The target is a tail fiber assembly protein from Burkholderiaceae, possibly just one domain of it. Its binding site combines a strand bearing hydrophobic and aromatic side chains with loops rich in polar and charged residues.

Target sequence: MKTMTVYQTDHDGCYLYPVVANELALQPDSFNIPYGAVETEPPAAASGMVAQWSNGAWATVLDNRSTALYVASTGAQYPIGGSVEVGGASVSYNGLGPIPSWLTTTAPAAPAGQ

Starting nanobody: EVQLVESGGGLVQPGGSLRLSCAASGRTSSLIIMGWFRQAPGQEREFVALIFIVSGRTDYSDSAKGRFTISRDNAKNTVYLQMNSLKPEDTGVYFCAAGRRSSFDDAYWGQGTQVTVSS

Structure prediction before any mutation:
Amino acid sequence: MKTMTVYQTDHDGCYLYPVVANELALQPDSFNIPYGAVETEPPAAASGMVAQWSNGAWATVLDNRSTALYVASTGAQYPIGGSVEVGGASVSYNGLGPIPSWLTTTAPAAPAGQ
Amino acid sequence: EVQLVESGGGLVQPGGSLRLSCAASGRTSSLIIMGWFRQAPGQEREFVALIFIVSGRTDYSDSAKGRFTISRDNAKNTVYLQMNSLKPEDTGVYFCAAGRRSSFDDAYWGQGTQVTVSS
Repeated sequence: MKTMTVYQTDHDGCYLYPVVANELALQPDSFNIPYGAVETEPPAAASGMVAQWSNGAWATVLDNRSTALYVASTGAQYPIGGSVEVGGASVSYNGLGPIPSWLTTTAPAAPAGQ
Repeated sequence: EVQLVESGGGLVQPGGSLRLSCAASGRTSSLIIMGWFRQAPGQEREFVALIFIVSGRTDYSDSAKGRFTISRDNAKNTVYLQMNSLKPEDTGVYFCAAGRRSSFDDAYWGQGTQVTVSS
């Protein structure tokens, strides 16, 4: 039985896991490829990085999706992907690439100056 | 070593709901990501939902979005999958996975829990 390895991505194109796709029983040389899987092997990503598929290619990008973040102006905990108003514009950060200046990794001091 | 134990599977009618649980034990402090996968007979295992442990960021497959919700209880090292509006095509074995990286390479896997949706 013929197989091929494909590489599953999430909605942002970030690598998730490899999948062994089996040849379809009634269609030789056709494979059961899941949606969002790509045939190109991702590059190795160093600690703090993730492989991202975009525009037909892999790149490694900074990965802050597991980083605790806070809104710089308010100190409120920032749920990654959320919307925030900065200078009258709505902005968001998906956790990929450099942390924007309106976010900080510094938690507000407890007990917060109420 | 991390051990994952799924529970909450069962038989349910179309339109019904189930809540799956995945309890993690062992060296759980190294975990970055947890998620749910499913496998129907004759199909490859497919991604359903994930959650990043520290930030709480989630992601879903197209088939799960809007119907399923992944959540986590930090105090119990437990991840949940709330499944609503279940359909026969949701039938399969649901596996919990936990990764030490932001992917599921070298992930720990549970043994799976059966979900059957039929009238």

Every structure and effect described here comes from a computer prediction rather than a measurement. Numbering is sequential along each chain. Mutations are always in the binder, and each variant is built on and compared with the baseline, the best design so far.

Initially, the binder's framework residues F37 and F47 rest against target Y17. Its CDR2 loop meets target D12, R65 and S66, while CDR3 reaches target Y15, L16 and D63.

## Variant 1

Problem: What does S103K/F104S do in CDR3?

Solution: It ranks far worse, with no reliable binding pose. Both original residues contact target L16, and binder F104 also pairs backbones with it. Losing the ring or adding charge beside that leucine may be responsible.

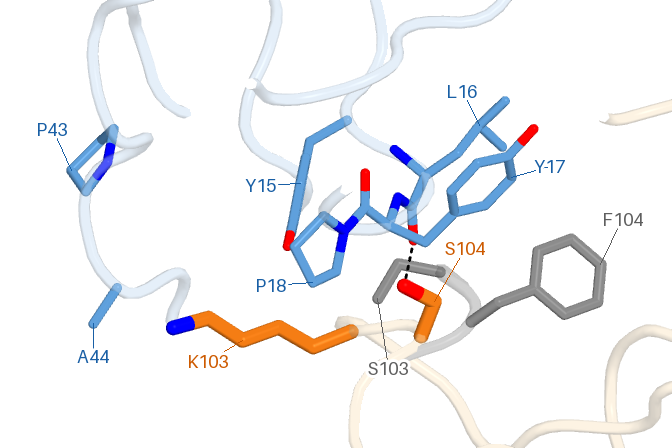
S103K/F104S near target Y15 and L16, with old side chains gray, new ones orange and target residues blue. Here and below, any dashes link polar atoms that lie close in one sampled model; only those that persist from model to model count as bonds in the text.

## Variant 2

Problem: How does CDR3 respond to R101K/D105G?

Solution: The variant ranks better and becomes the baseline. Neither residue at binder position 101 makes steady contact. Glycine gives up the aspartate's hydrogen bond to target Y15 and only grazes that region. No new contact explains the gain, though less bulk may help the loop settle.

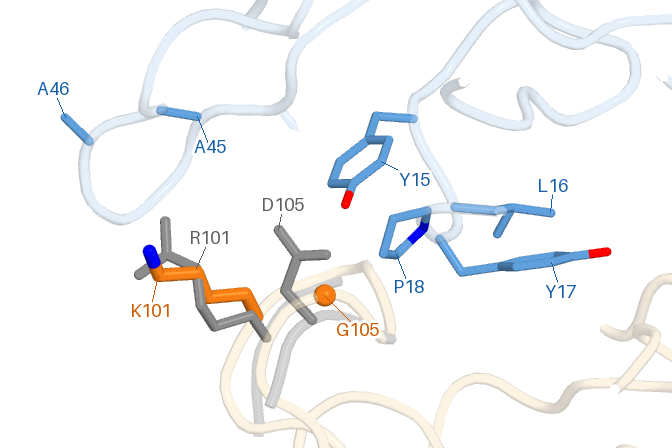
R101K/D105G with target Y15, L16 and P18.

## Variant 3

Problem: What comes of adding two rings through V54H/S103Y?

Solution: The pair is predicted to be harmless, ranking about level, and is not kept. Tyrosine preserves serine's contacts with target Y15 and L16, while histidine in CDR2 only brushes target A68, where valine packs.

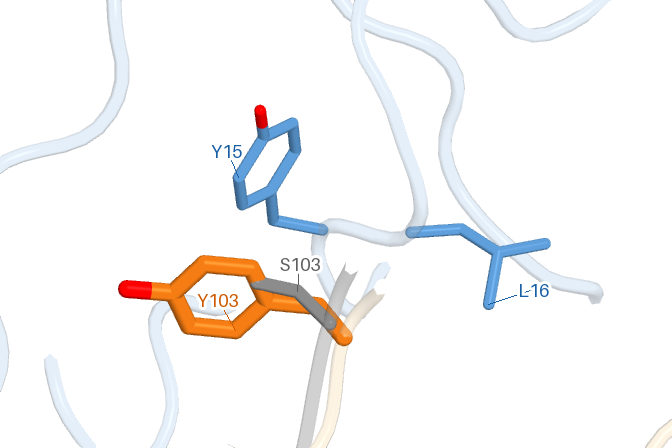
S103Y beside target Y15 and L16.

## Variant 4

Problem: Where does L50N/S55A, in CDR2, place?

Solution: It comes out ahead in the prediction and is carried forward. Binder position 50 stays marginal to target L16. Alanine loses a hydrogen bond to the backbone of target R65 but meets the hydrophobic I80. Binder F47 and F104 also regain packing against target L16. Either mutation could be responsible.

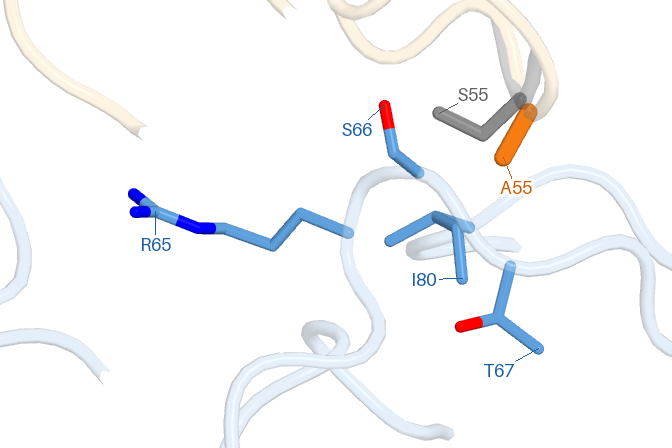
S55A among target R65, S66 and I80.

## Variant 5

Problem: Does R57Y/G105I help or hurt?

Solution: It underperforms badly in silico and yields no dependable pose. Binder R57 forms a salt bridge with target D12, lies against R65 and I80, and hydrogen-bonds to the N94 backbone. Tyrosine cannot supply that charge, and isoleucine may crowd target Y15.

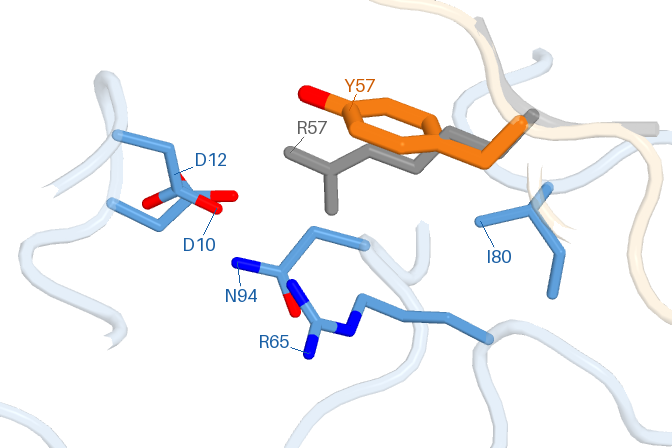
R57Y overlaid on the baseline pose, near target D12, R65 and N94.

## Variant 6

Problem: What follows from I33F/S102A, spanning CDR1 and CDR3?

Solution: The variant falls far behind in the prediction and cannot be placed reliably. Alanine lacks the hydroxyl that binder S102 offers target D63. Binder I33 only skims target L16, but enlarging it could also contribute.

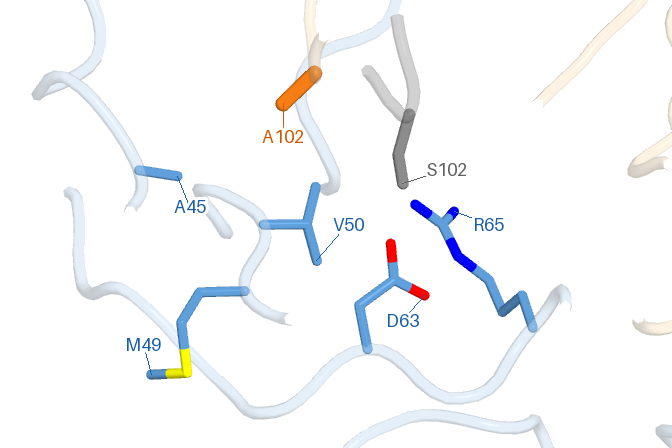
S102A overlaid on the baseline pose, near target V50 and D63.

## Variant 7

Problem: How does V54G/S102L fare?

Solution: It ranks far worse, leaving the pose uncertain. Glycine removes the side chain touching target A68. Leucine puts hydrocarbon where serine bonds to the charged target D63, a plausible mismatch.

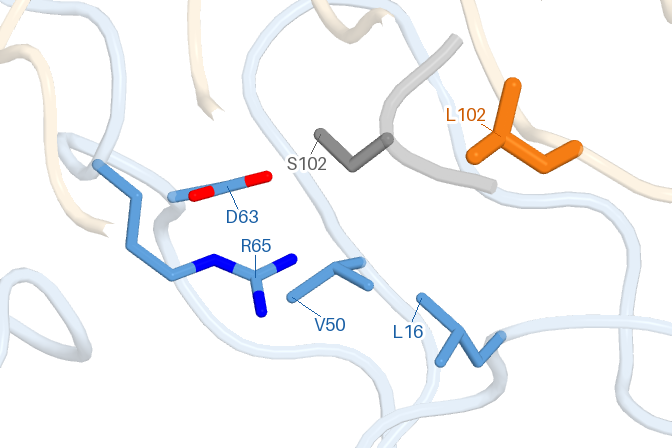
S102L overlaid on the baseline pose, near target D63 and R65.

## Variant 8

Problem: What happens with I32A/A55S, which restores a starting serine?

Solution: It underperforms in silico. Serine recovers its bond to the backbone of target R65, and binder position 32 keeps its backbone bond to target S66. These contacts do not explain the decline.

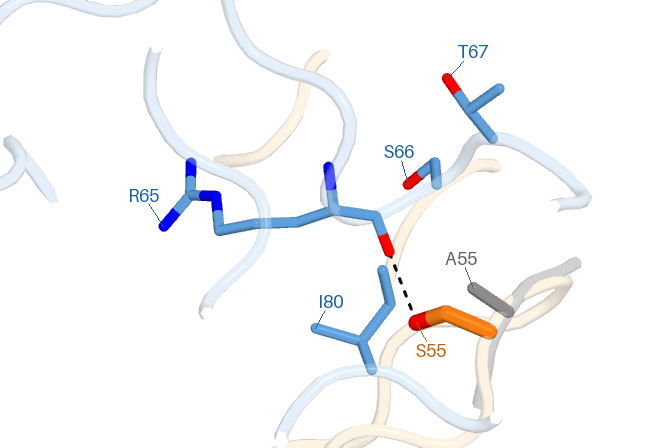
A55S beside target R65, S66 and I80.

## Variant 9

Problem: What is the effect of F52I/G105A?

Solution: It is predicted to be very harmful, and no trustworthy pose emerges. Binder F52 lies against target R65, possibly enjoying a cation–π attraction unavailable to isoleucine. Alanine also adds bulk near target Y15.

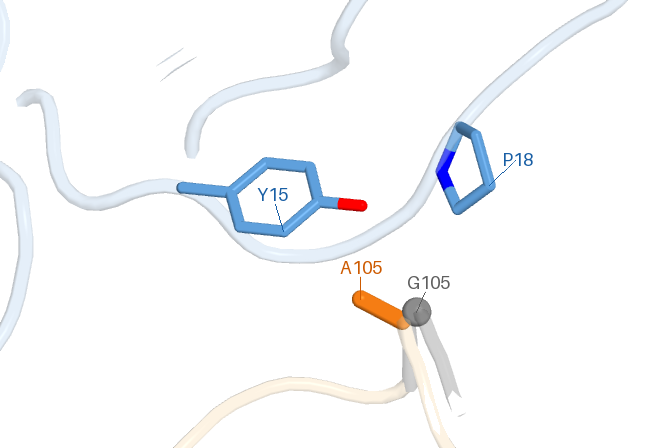
G105A overlaid on the baseline pose, near target Y15 and P18.

## Variant 10

Problem: Where does F52W/S103L, enlarging two side chains, land?

Solution: It lands far behind in the prediction, without a settled pose. Tryptophan may fit poorly against target R65. Binder position 103 accepts tyrosine in variant 3, which points suspicion at F52W without clearing leucine.

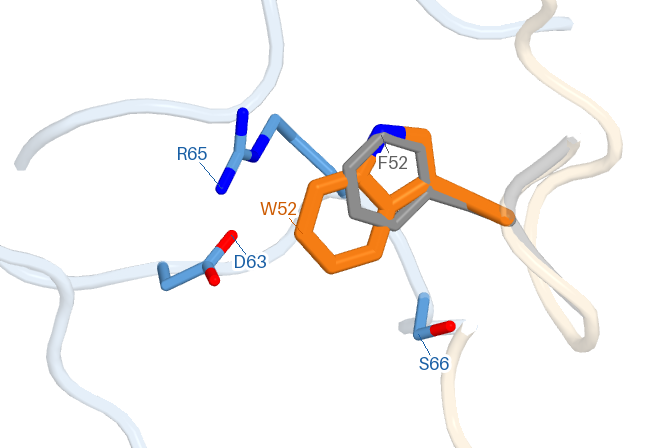
F52W overlaid on the baseline pose, near target R65 and S66.

## Variant 11

Problem: R57E/F104V reverses a charge and removes a ring; what results?

Solution: It ranks far worse and binds in a different modelled pose. Glutamate meets target H11, and the D12 salt bridge is gone, as expected between two acids. Valine loses both packing and backbone pairing with target L16.

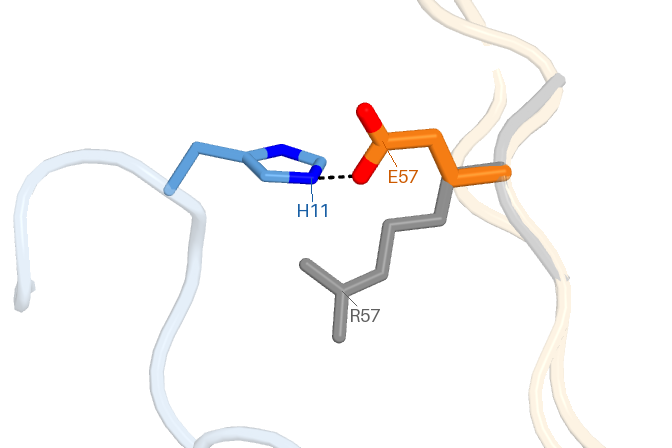
R57E near target H11, with the old binder overlaid on the new pose.

## Variant 12

Problem: How does A55Y/S102T compare?

Solution: It underperforms heavily in silico. Tyrosine contacts target A68 and Q77 instead of S66 and I80, and binder R57 also loses I80. Threonine bonds to target D63 and R65, so the bulky tyrosine seems the likelier cause.

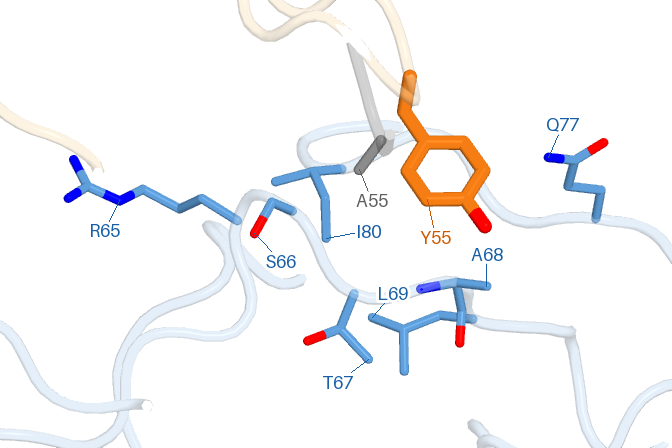
A55Y among target A68, Q77 and I80.

## Variant 13

Problem: What does V54G/A55S do in CDR2?

Solution: It outperforms the baseline in silico and replaces it. Glycine gives up packing against target A68, while serine bonds to the R65 backbone and pairs backbones with S66. Both mutations appear earlier in losing pairs; together, glycine's flexibility may let serine sit more favorably.

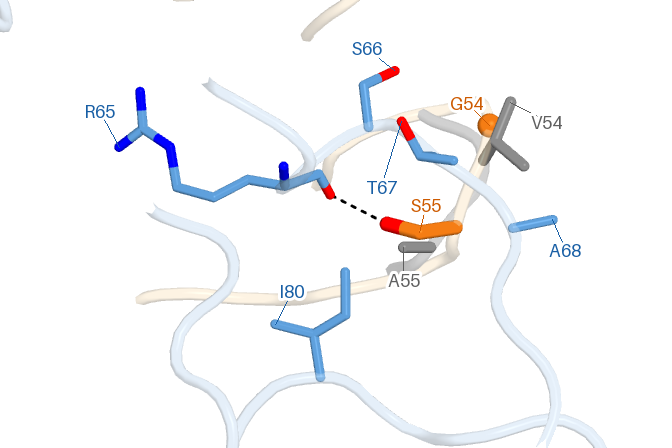
V54G/A55S beside target R65, S66 and A68.

## Variant 14

Problem: What comes of adding positive charges through G54R/S102K?

Solution: The variant ranks far worse. Lysine gains a salt bridge with target D63 but loses serine's bond to R65. Arginine makes little contact, and binder S55 loses its backbone pairing with target S66. The new salt bridge apparently cannot compensate.

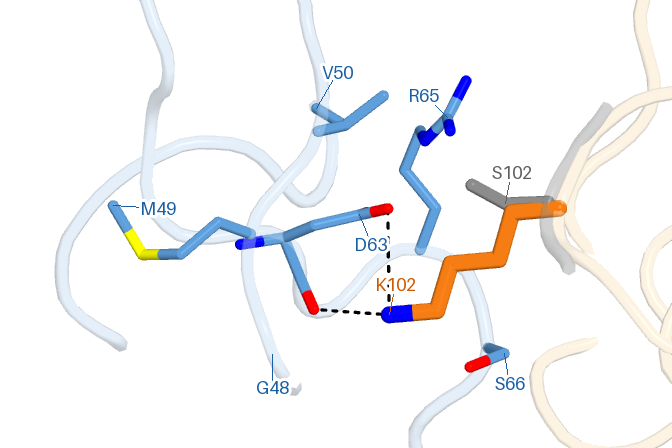
S102K near target D63 and R65.

## Variant 15

Problem: How does I32V/R57I perform?

Solution: It is predicted to be very harmful, and the pose shifts. Binder position 32 stays peripheral. Isoleucine at 57 retains contact with target I80 but loses D12, R65 and N94, suggesting that hydrophobic contact alone is insufficient here.

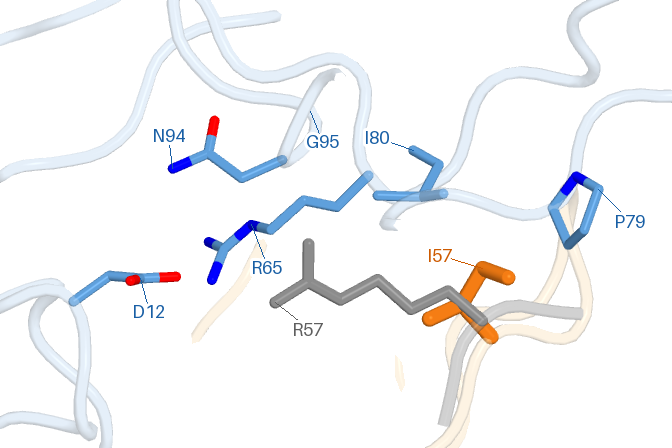
R57I among target D12, I80 and N94.

## Variant 16

Problem: What happens when G54L/G105A replaces two glycines?

Solution: It comes out far behind in the prediction. Leucine adds little contact, and binder S55 loses backbone pairing with target S66. Alanine meets target Y15 while binder S103 loses it, so either loop may be disturbed.

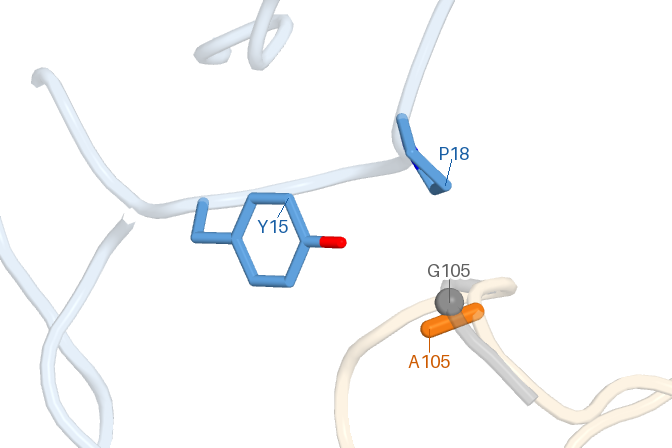
G105A beside target Y15 and P18.

## Variant 17

Problem: Does F52R/S55G raise or lower the ranking?

Solution: It ranks far worse. Arginine forms a salt bridge with target D63 but sits near the like-charged R65, while glycine loses both of serine's hydrogen bonds. Repulsion and lost bonds may each contribute.

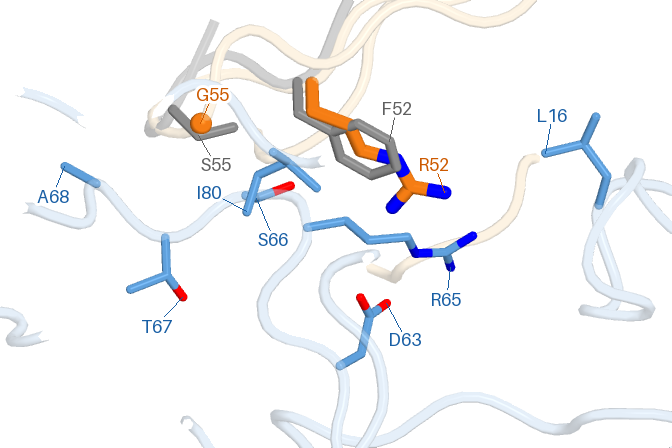
F52R/S55G near target D63, R65 and S66.

## Variant 18

Problem: What follows from I32L/R57P?

Solution: It underperforms sharply in silico, with no credible pose. Binder I32 hardly reaches target S66, so proline is the stronger suspect: it cannot pair with target D12 and constrains the CDR2 backbone.

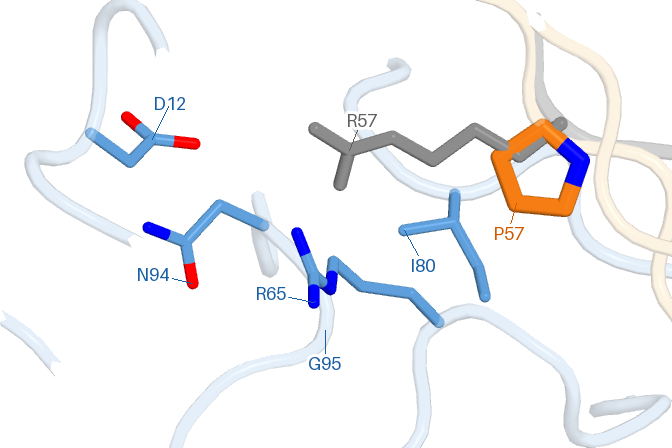
R57P overlaid on the baseline pose, near target D12 and N94.

## Variant 19

Problem: What does relocating a hydroxyl through S103A/G105S do?

Solution: It is predicted to be very harmful. Alanine keeps contact with target Y15 and L16, and serine now meets Y15. Binder R57 also approaches the like-charged target R65, but the contacts do not clearly explain so large a drop.

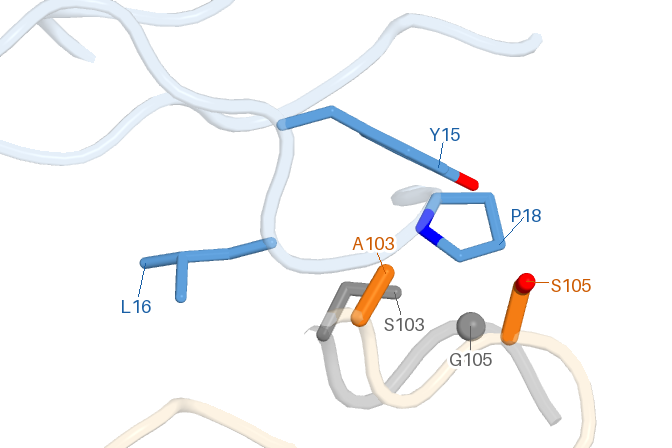
S103A/G105S beside target Y15, L16 and P18.

## What the target wants

The best design is variant 13, which carries L50N/V54G/R101K/D105G and ranks far better than the start.

Final sequence: EVQLVESGGGLVQPGGSLRLSCAASGRTSSLIIMGWFRQAPGQEREFVANIFIGSGRTDYSDSAKGRFTISRDNAKNTVYLQMNSLKPEDTGVYFCAAGRKSSFGDAYWGQGTQVTVSS

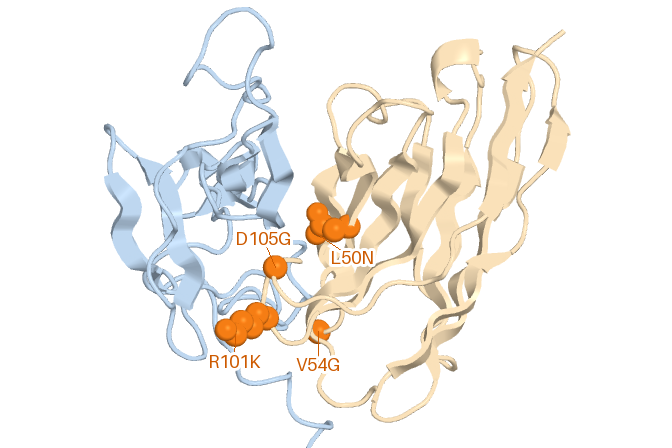
The final complex, with the target pale blue, the binder pale orange and side chains that differ from the start as orange spheres.

Along the target's strand, the predictions favor aromatic binder residues F37, F47 and F104 covering L16 and Y17, supported by backbone hydrogen bonds. At the target's loops, they favor a phenyl ring at binder position 52 against R65, arginine at 57 for D12 and N94, and serine at 102 for D63 and R65. Serine at 55, following glycine at 54, suits the backbone of target R65 and S66, while glycine is preferred at 105.

The predictions disfavor replacing binder F52, R57, S102 or F104, or enlarging positions 55 and 105, even when the replacement adds a contact. Because the mutations come in pairs, these preferences for individual positions remain inferences.